# Minibinder mutants against a hexapeptide transferase family protein

The target is a hexapeptide transferase family protein from the Erythrobacter/Porphyrobacter group.

Target sequence: MLIAIRKRLYLAFAAIRRQYLRSVWGMDIGKGVLISGKAFLDYTHPKGIHIGDHTIITPGARIFAHDFVGAHHDDTRIGKCCFIGANVVVTAGVTIGDHCVIAAGSIVNGHVPDRSMVAGNPARIVKTGINTGHHGRMVAWAEGRIDEPAQTLHGTTAPKPLNGPQHTQTSD

Starting binder sequence: DDDEELLEEFLELFEEHEELFREFFERFIENDGDDDEPLIEFLKKLGDSTKNPRRMLRVMAMFAEFFLFYFDF

Co-folded model of the target and the binder:
Amino acid sequence: MLIAIRKRLYLAFAAIRRQYLRSVWGMDIGKGVLISGKAFLDYTHPKGIHIGDHTIITPGARIFAHDFVGAHHDDTRIGKCCFIGANVVVTAGVTIGDHCVIAAGSIVNGHVPDRSMVAGNPARIVKTGINTGHHGRMVAWAEGRIDEPAQTLHGTTAPKPLNGPQHTQTSD
Amino acid sequence: DDDEELLEEFLELFEEHEELFREFFERFIENDGDDDEPLIEFLKKLGDSTKNPRRMLRVMAMFAEFFLFYFDF
């Protein structure tokens, strides 16, 4: 009972914050998006922040939409049903597709295709063809399968870098 | 302290508009939080019934920020 009440209070205040970010700051925040109170959004170019429906931004994550060194603003896009792990950095101008999982501590400085799991600094693609529900919950975990050749998971294979080095296929 | 003042301002809004808050919480429980429309409608009604809609939105936003910081998922 207390867990259910706390969850509903959290969701209510999360919805208030979404509306505040949209109305006052002009951020493009989808429905059902959860943004940790300990995450950082770039208020220098708030209209460059785009987060799709049912994505979760977890504690310590930092989403940028301006490049101070290059002295310009960019649109940073995160798709629907993504999980943005703790302390992730998404640099300005990055596009993260739908149904992506960004592992905690990753530095995302390149575009992430739909249905990708990425990790590292700089982030590399670890797995493709993943499927997620709301807030990036892996559907395959619940059902024991995914709609990608999950069999390549035998491949503790080295992750692909985000910038696409197709020449690296190693087992670890 | 500042957190106590924020709580007092939020409670003042709640007491002044208790029926709107009650209606919202009842609908929100049924909605499971997936749809923002009940909240948007509630905030609009709350803004229409308050003398200072900007202050209302600020208090609501600040309290939401406070709550989400300390009671994170």

All structures and binding effects described here come from computational prediction, and none from laboratory measurement.

## Binder helix 4 and the C-terminal tail

With F10W and L68G together, the binder is predicted to end up binding far worse than the template, meaning the best design so far, here the starting sequence. In the template, binder F10 rests on target F13, and binder L68 covers target Y10, F13, A14 and R17. Glycine removes that cover and tends to destabilize helices, while tryptophan needs extra room. The mutant cannot be placed reliably on the target, and either mutation could be responsible.

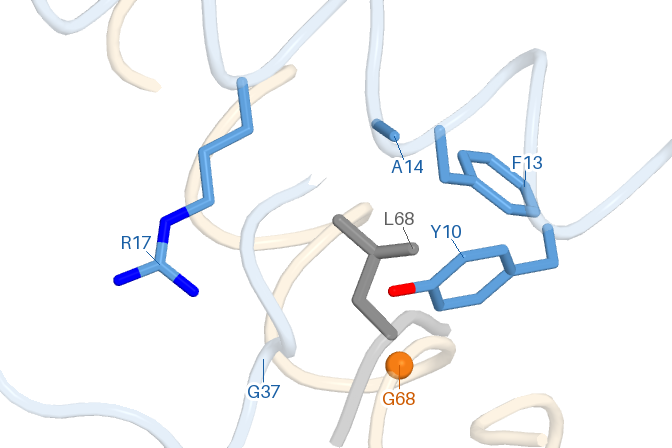
L68G near target Y10, F13, A14 and R17, with the old side chain in gray, the new one in orange and target residues in blue. Only one of the repeated predictions is pictured each time, with dashes for its possible hydrogen bonds; the text counts only contacts that most of the models share.

The binder with F73L roughly matches the template in predicted binding, and the mutation is not kept. The terminal phenylalanine lies against target Y10, S36, I56, T58 and P59, whereas leucine retains only Y10. The wider reach of the ring apparently adds little.

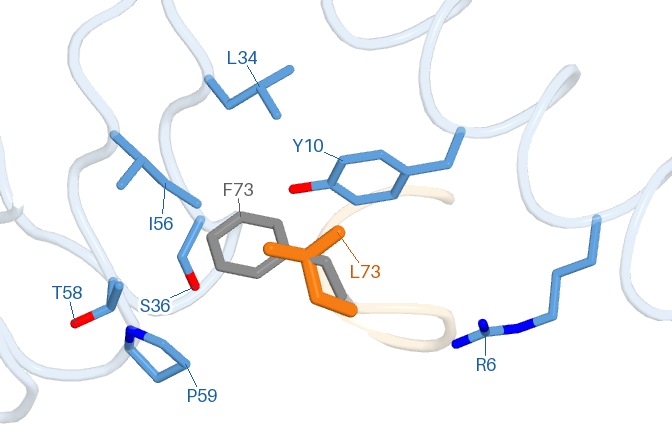
F73L with target Y10, S36, I56, T58 and P59.

The combined effect of F10L, D36F, E65A and D72A on modelled binding is strongly detrimental. Three acidic groups disappear from the binder: D36 forms salt bridges with target R18 and R22, E65 forms one with target R17, and D72 hydrogen-bonds to target Y10 and S36. Binder position 10 also loses the ring facing target F13. Removing acids from this arginine-rich surface is a plausible cause, but no dependable binding mode emerges to confirm it.

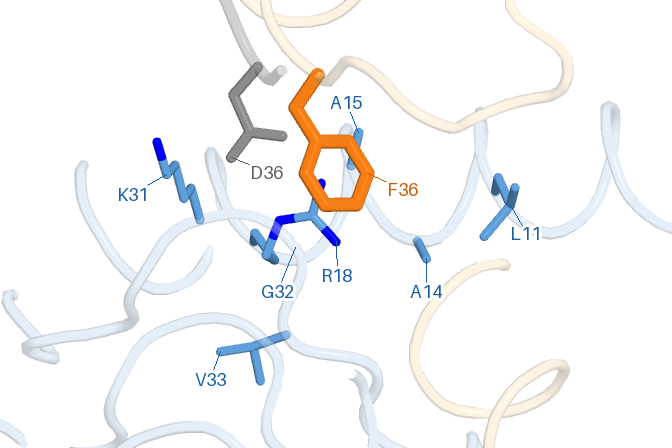
D36F, with the mutant overlaid on the template's pose, near target L11, A14, A15 and R18.

The predicted affinity of the mutant carrying L43F, A64D, F67S and F73R comes out far behind the template's. In the template, binder L43 meets target Q19, A64 sits against target F13 and I16, and F67 covers target L9, Y10 and F13. Aspartate and serine would put polar groups on that hydrophobic patch, which may outweigh the extra bulk at 43 or the charge at 73. The mutant's position is too uncertain to separate these effects.

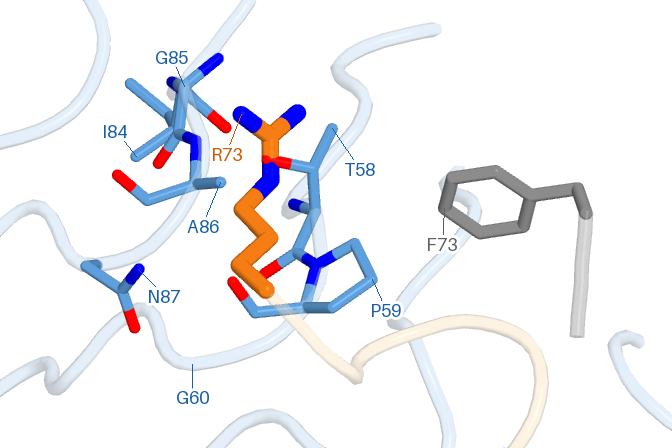
F73R, with the mutant overlaid on the template's pose, near target T58, P59, G60 and N87.

## Around the loop between binder helices 2 and 3

When D34Y is evaluated for binding, the computed call is neutral, and the template stands. The loop aspartate contacts target H54, and tyrosine extends this to target L11, G32 and H135. Binder N31 gains a backbone hydrogen bond to target R8, while binder I29 loses its contact with that arginine. A larger footprint here brings no evident benefit.

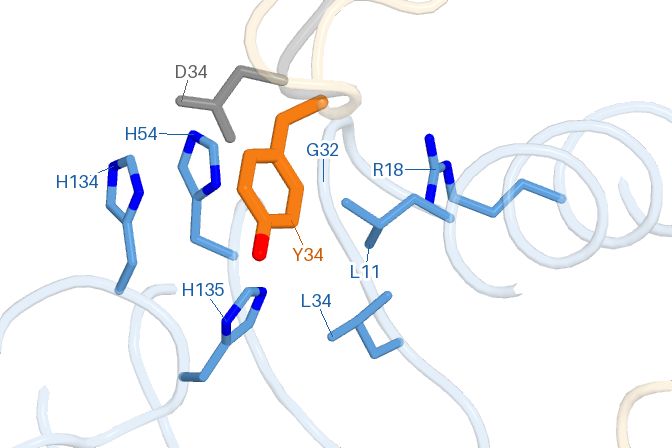
D34Y with target L11, G32, H54 and H135.

As for L39F, the binder ends up with weaker predicted binding. In helix 3, the leucine fits against target A15 and I16. Phenylalanine contacts A12 and A15 instead, and binder F10 loses touch with target F13. The ring may be too bulky for the space between the helices.

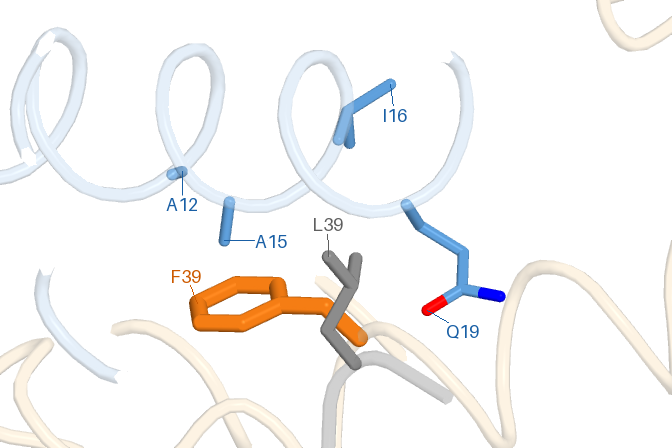
L39F with target A12, A15, I16 and Q19.

The binder with I29V, D34E, E65G and F71M is expected to underperform the template by a wide margin, and its placement is unresolved. The mutations shorten binder I29 beside target R8, lengthen D34 beside target H54, and replace F71, which only grazes target R6 and Y10. E65G is the likeliest suspect, since it both removes the salt bridge to target R17 and puts glycine in a helix, but it is not tested alone.

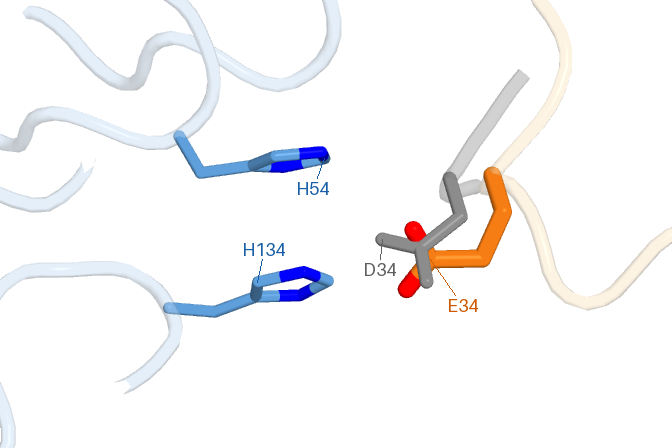
D34E with target H54 and H134.

The computed effect of D34S on binding is neutral, and it is not adopted. Serine only brushes target K31, G32 and H54, giving up the aspartate's firmer contact with H54. As both tyrosine and serine are tolerated, binder position 34 seems to contribute little.

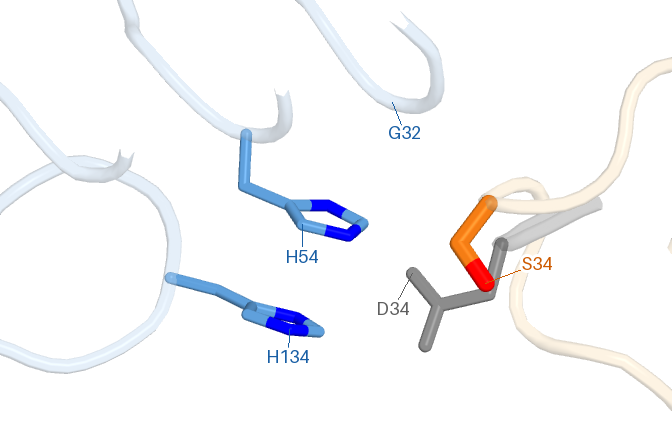
D34S with target G32, H54 and H134.

## Binder helix 4 along the target's N-terminal helix

The predicted affinity of the A61G mutant comes out ahead, and it becomes the template. Alanine presses on target Y20, whereas glycine makes only glancing contact with I16 and Y20. New contacts form between binder L57 and target V24, binder A64 and target R17, and binder E65 and target Y20. Binder F67 and L68 lose target Y10 and A14, respectively. Removing the methyl group may let helix 4 settle closer around Y20, offsetting glycine's usual cost in a helix.

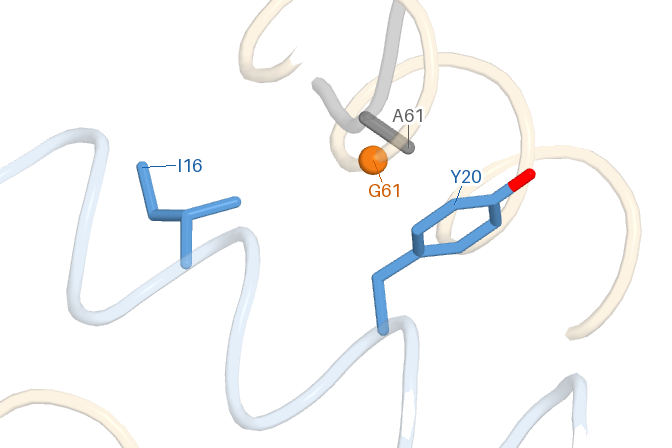
A61G with target I16 and Y20.

Evaluated together, F25L, L57V, L68I and D72I are predicted to be unfavorable for binding. The smaller residue at binder position 25 loses target L9 and scarcely reaches A12, and valine at 57 loosens the contact with target V24. Isoleucine at 68 keeps the leucine's partners and adds target A14. Binder D72 is only lightly engaged in this template, and isoleucine there finds no stable partner. Thinner packing at 25 and 57 may explain the decline, which new contacts from binder F69, F71 and F73 do not prevent.

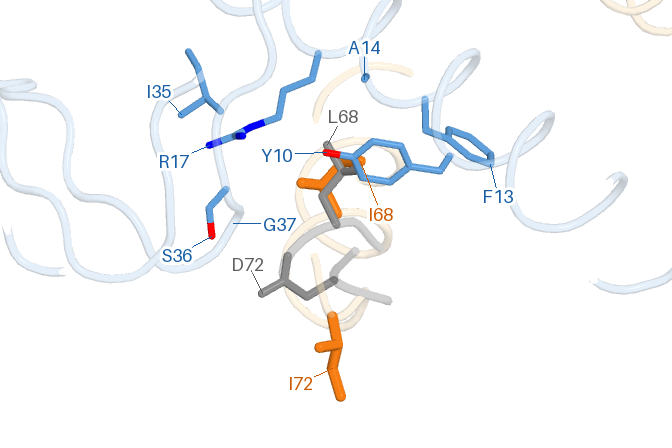
L68I and D72I with target Y10, F13, A14, R17 and S36.

With F63L and E65T, the binder ends up binding far worse in the prediction. Leucine at 63 no longer holds target F13. Threonine at 65 still contacts and hydrogen-bonds to target R17, but lacks the glutamate's salt bridge, its contact with target Y20 and its hydrogen bond to target Y43. A short neutral side chain seems a poor substitute, though the lost ring at 63 may share the blame.

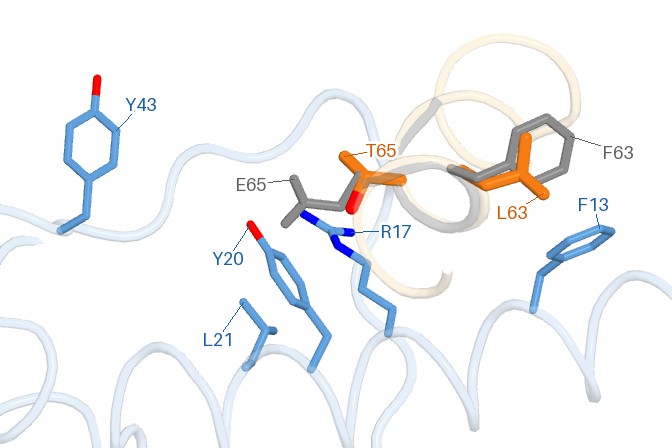
E65T and F63L with target F13, R17, Y20 and Y43.

The binder with F10S and F67L falls far short of the template in modelled binding. Serine at 10 gives up target F13, and leucine at 67 keeps F13 but loses target L9. Fresh contacts from binder F25 to target F13 and binder M62 to target Y20 do not compensate. Losing two rings probably weakens the hydrophobic cluster around F13, and perhaps the binder's own core.

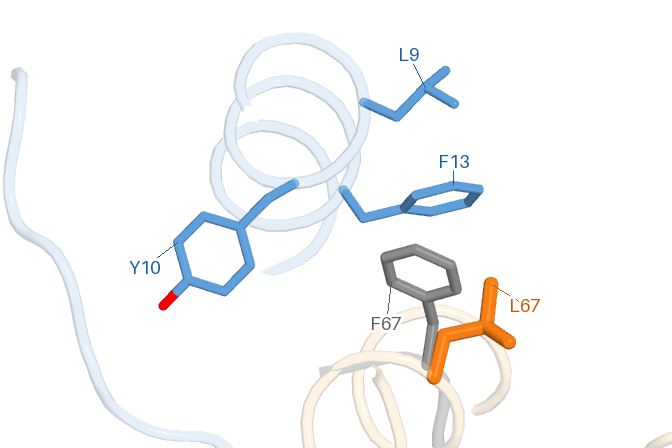
F67L with target L9, Y10 and F13.

## Contacts around target R8, R17 and R18

The joint effect of D35P and D36E on predicted binding is favorable, and both enter the template. Binder D35 has no lasting partner, whereas proline, well suited to the start of a helix, lies against target L11 and A12. Glutamate at 36 keeps the salt bridge to target R18, drops the one to R22 and adds contact with A15. Binder F28 shifts from target L11 and A12 to R8 and L9, forming a backbone hydrogen bond with R8. The added nonpolar packing may account for the gain, but neither mutation can be credited alone.

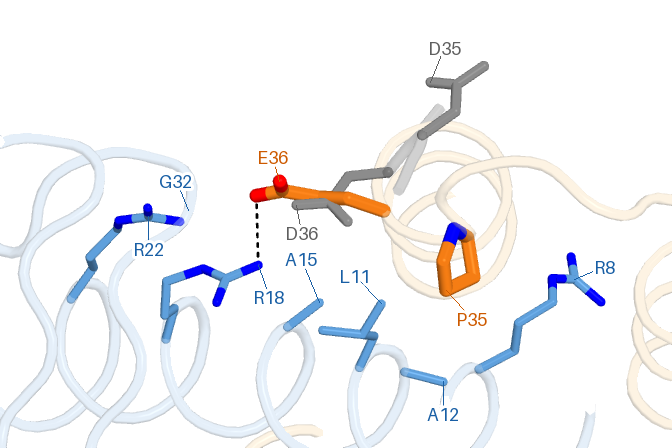
D36E and D35P, with the previous binder overlaid on the new pose, near target L11, A12, A15, R18 and R22.

Set against the template, the computed affinity of the E65R mutant comes out far behind. Arginine still contacts target R17, but a salt bridge gives way to neighboring positive charges, and the links to target Y20 and Y43 vanish. A hydrogen bond to the backbone of target G37 and a salt bridge from binder E36 to target R22 do not make up for this. This single mutation is the clearest evidence that position 65 needs its acid.

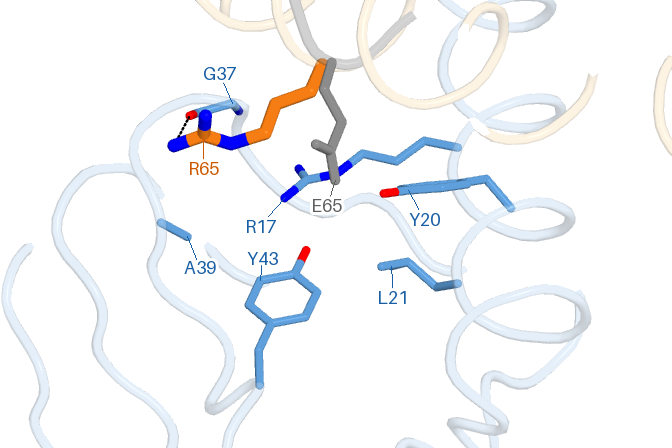
E65R with target R17, Y20, G37 and Y43.

When F28Q, L39A, R58I and L68M are evaluated together, the predicted call is favorable, and all four are carried forward. Glutamine at 28 keeps the backbone hydrogen bond to target R8, adds one through its side chain, and rests on target L9 and A12. Alanine at 39 retains target A12 and I16 with less bulk, consistent with the crowding inferred for L39F. Isoleucine at 58 meets the nonpolar target V24, where arginine lay on Y20. Methionine at 68 keeps target Y10, F13 and R17 and adds A14, as isoleucine did in a weaker mutant, so that contact alone is no assurance of a gain. The individual contributions are unknown.

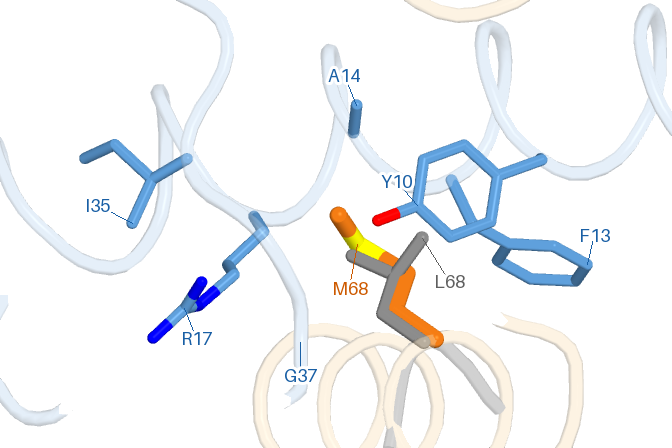
L68M with target Y10, F13, A14 and R17.

## The binder's tail and helix 2

As for D72E with F73Q, predicted binding ends up about as before, and the template is unchanged. Binder D72 hydrogen-bonds to target Y10 and S36 in this template; glutamate preserves both bonds and adds one to the backbone of target G37. Glutamine at 73 abandons the ring's contacts with target R6, K7 and Y10 and just skims K38. The two changes may offset each other, although F73L also suggests that the terminal ring is dispensable.

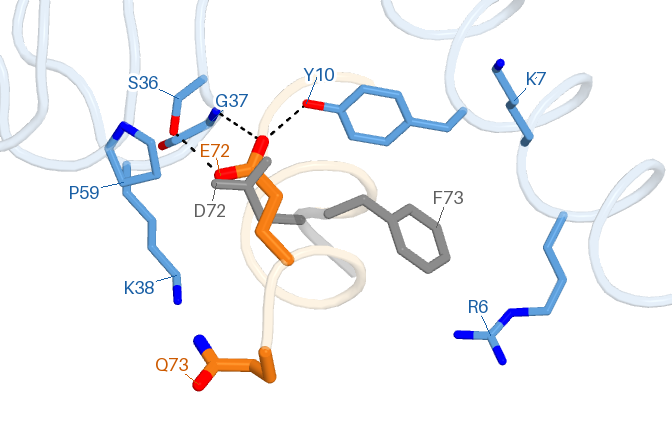
D72E and F73Q with target R6, K7, Y10, S36, G37 and K38.

The binder with F24W, R27P, G61A and E65S is modelled to underperform the template severely. Tryptophan at 24 adds target I16 to its contacts with A12 and F13, but serine at 65 hardly reaches target R17 and loses the salt bridge. Proline at 27 may distort helix 2, and neighboring binder Q28 loses its hydrogen bonds to target R8, although binder I29 and D32 gain bonds to that arginine. G61A also reverses an earlier gain, leaving several plausible causes.

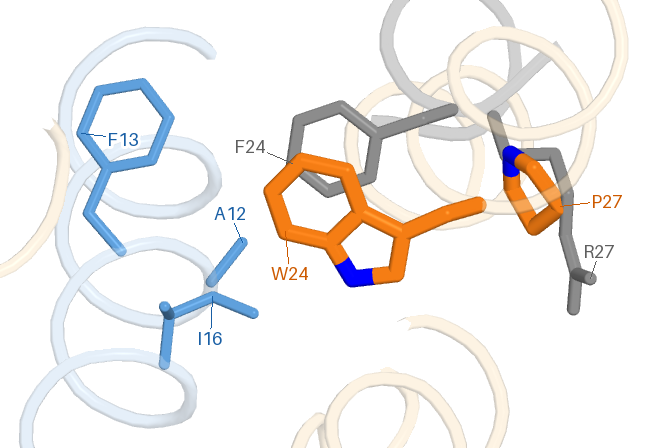
F24W and R27P with target A12, F13 and I16.

The predicted effect of R27E, N31G, A39R and D72E on binding is strongly detrimental. Binder position 27 remains marginal to target R8, glycine at 31 keeps its backbone bond to R8, and glutamate at 72 keeps its bonds to target Y10 and S36. Arginine at 39, however, loses target I16 and stretches across L11, A12 and A15 to the R8 backbone. Binder Q28 and G33 each lose a hydrogen bond to R8, and binder P35 loses target L11. A bulky cation at 39 is the most plausible cause, though it is not isolated.

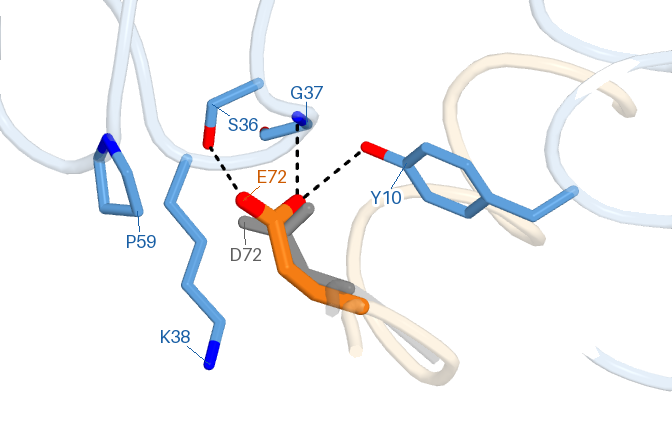
D72E with target Y10, S36, G37 and K38.

## The resulting interface

The best design carries F28Q, D35P, D36E, L39A, R58I, A61G and L68M. It is predicted to bind far better than the starting sequence, with a confidently modelled interface.

Final binder sequence: DDDEELLEEFLELFEEHEELFREFFERQIENDGDPEEPAIEFLKKLGDSTKNPRRMLIVMGMFAEFFMFYFDF

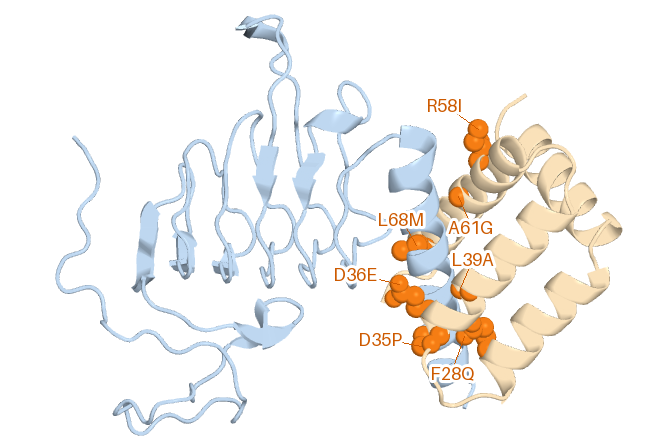
The final complex, with the target in pale blue, the binder in pale orange and side chains that differ from the start as orange spheres.

The predictions favor a binder that covers the hydrophobic face of the target's N-terminal helix, from L9 and Y10 through A12, F13 and I16 to Y20 and V24. Aromatic residues at binder positions 24, 25, 63 and 67, a small nonpolar residue at 64 and a long one at 68 surround the L9 to I16 stretch, while L57 and I58 meet target V24. Binder F10 also seems worth keeping, although it makes no direct contact in the final model and is never mutated alone. Where the helices approach closely, the predictions favor glycine at 61 and, less certainly, alanine at 39 and proline at 35.

Among polar contacts, they most clearly favor glutamate at binder position 65, paired with target R17 and Y43. Supporting roles go to an acid at 36 for target R18, an acid at 72 for target Y10 and S36, and hydrogen bonds from Q28 and the following loop backbone to target R8. Positions 34 and 73 appear permissive. The changes to avoid are loss or reversal of the charge at 65, bulky residues at 39 and, on the evidence of combined mutations, smaller or polar replacements for the rings around target F13.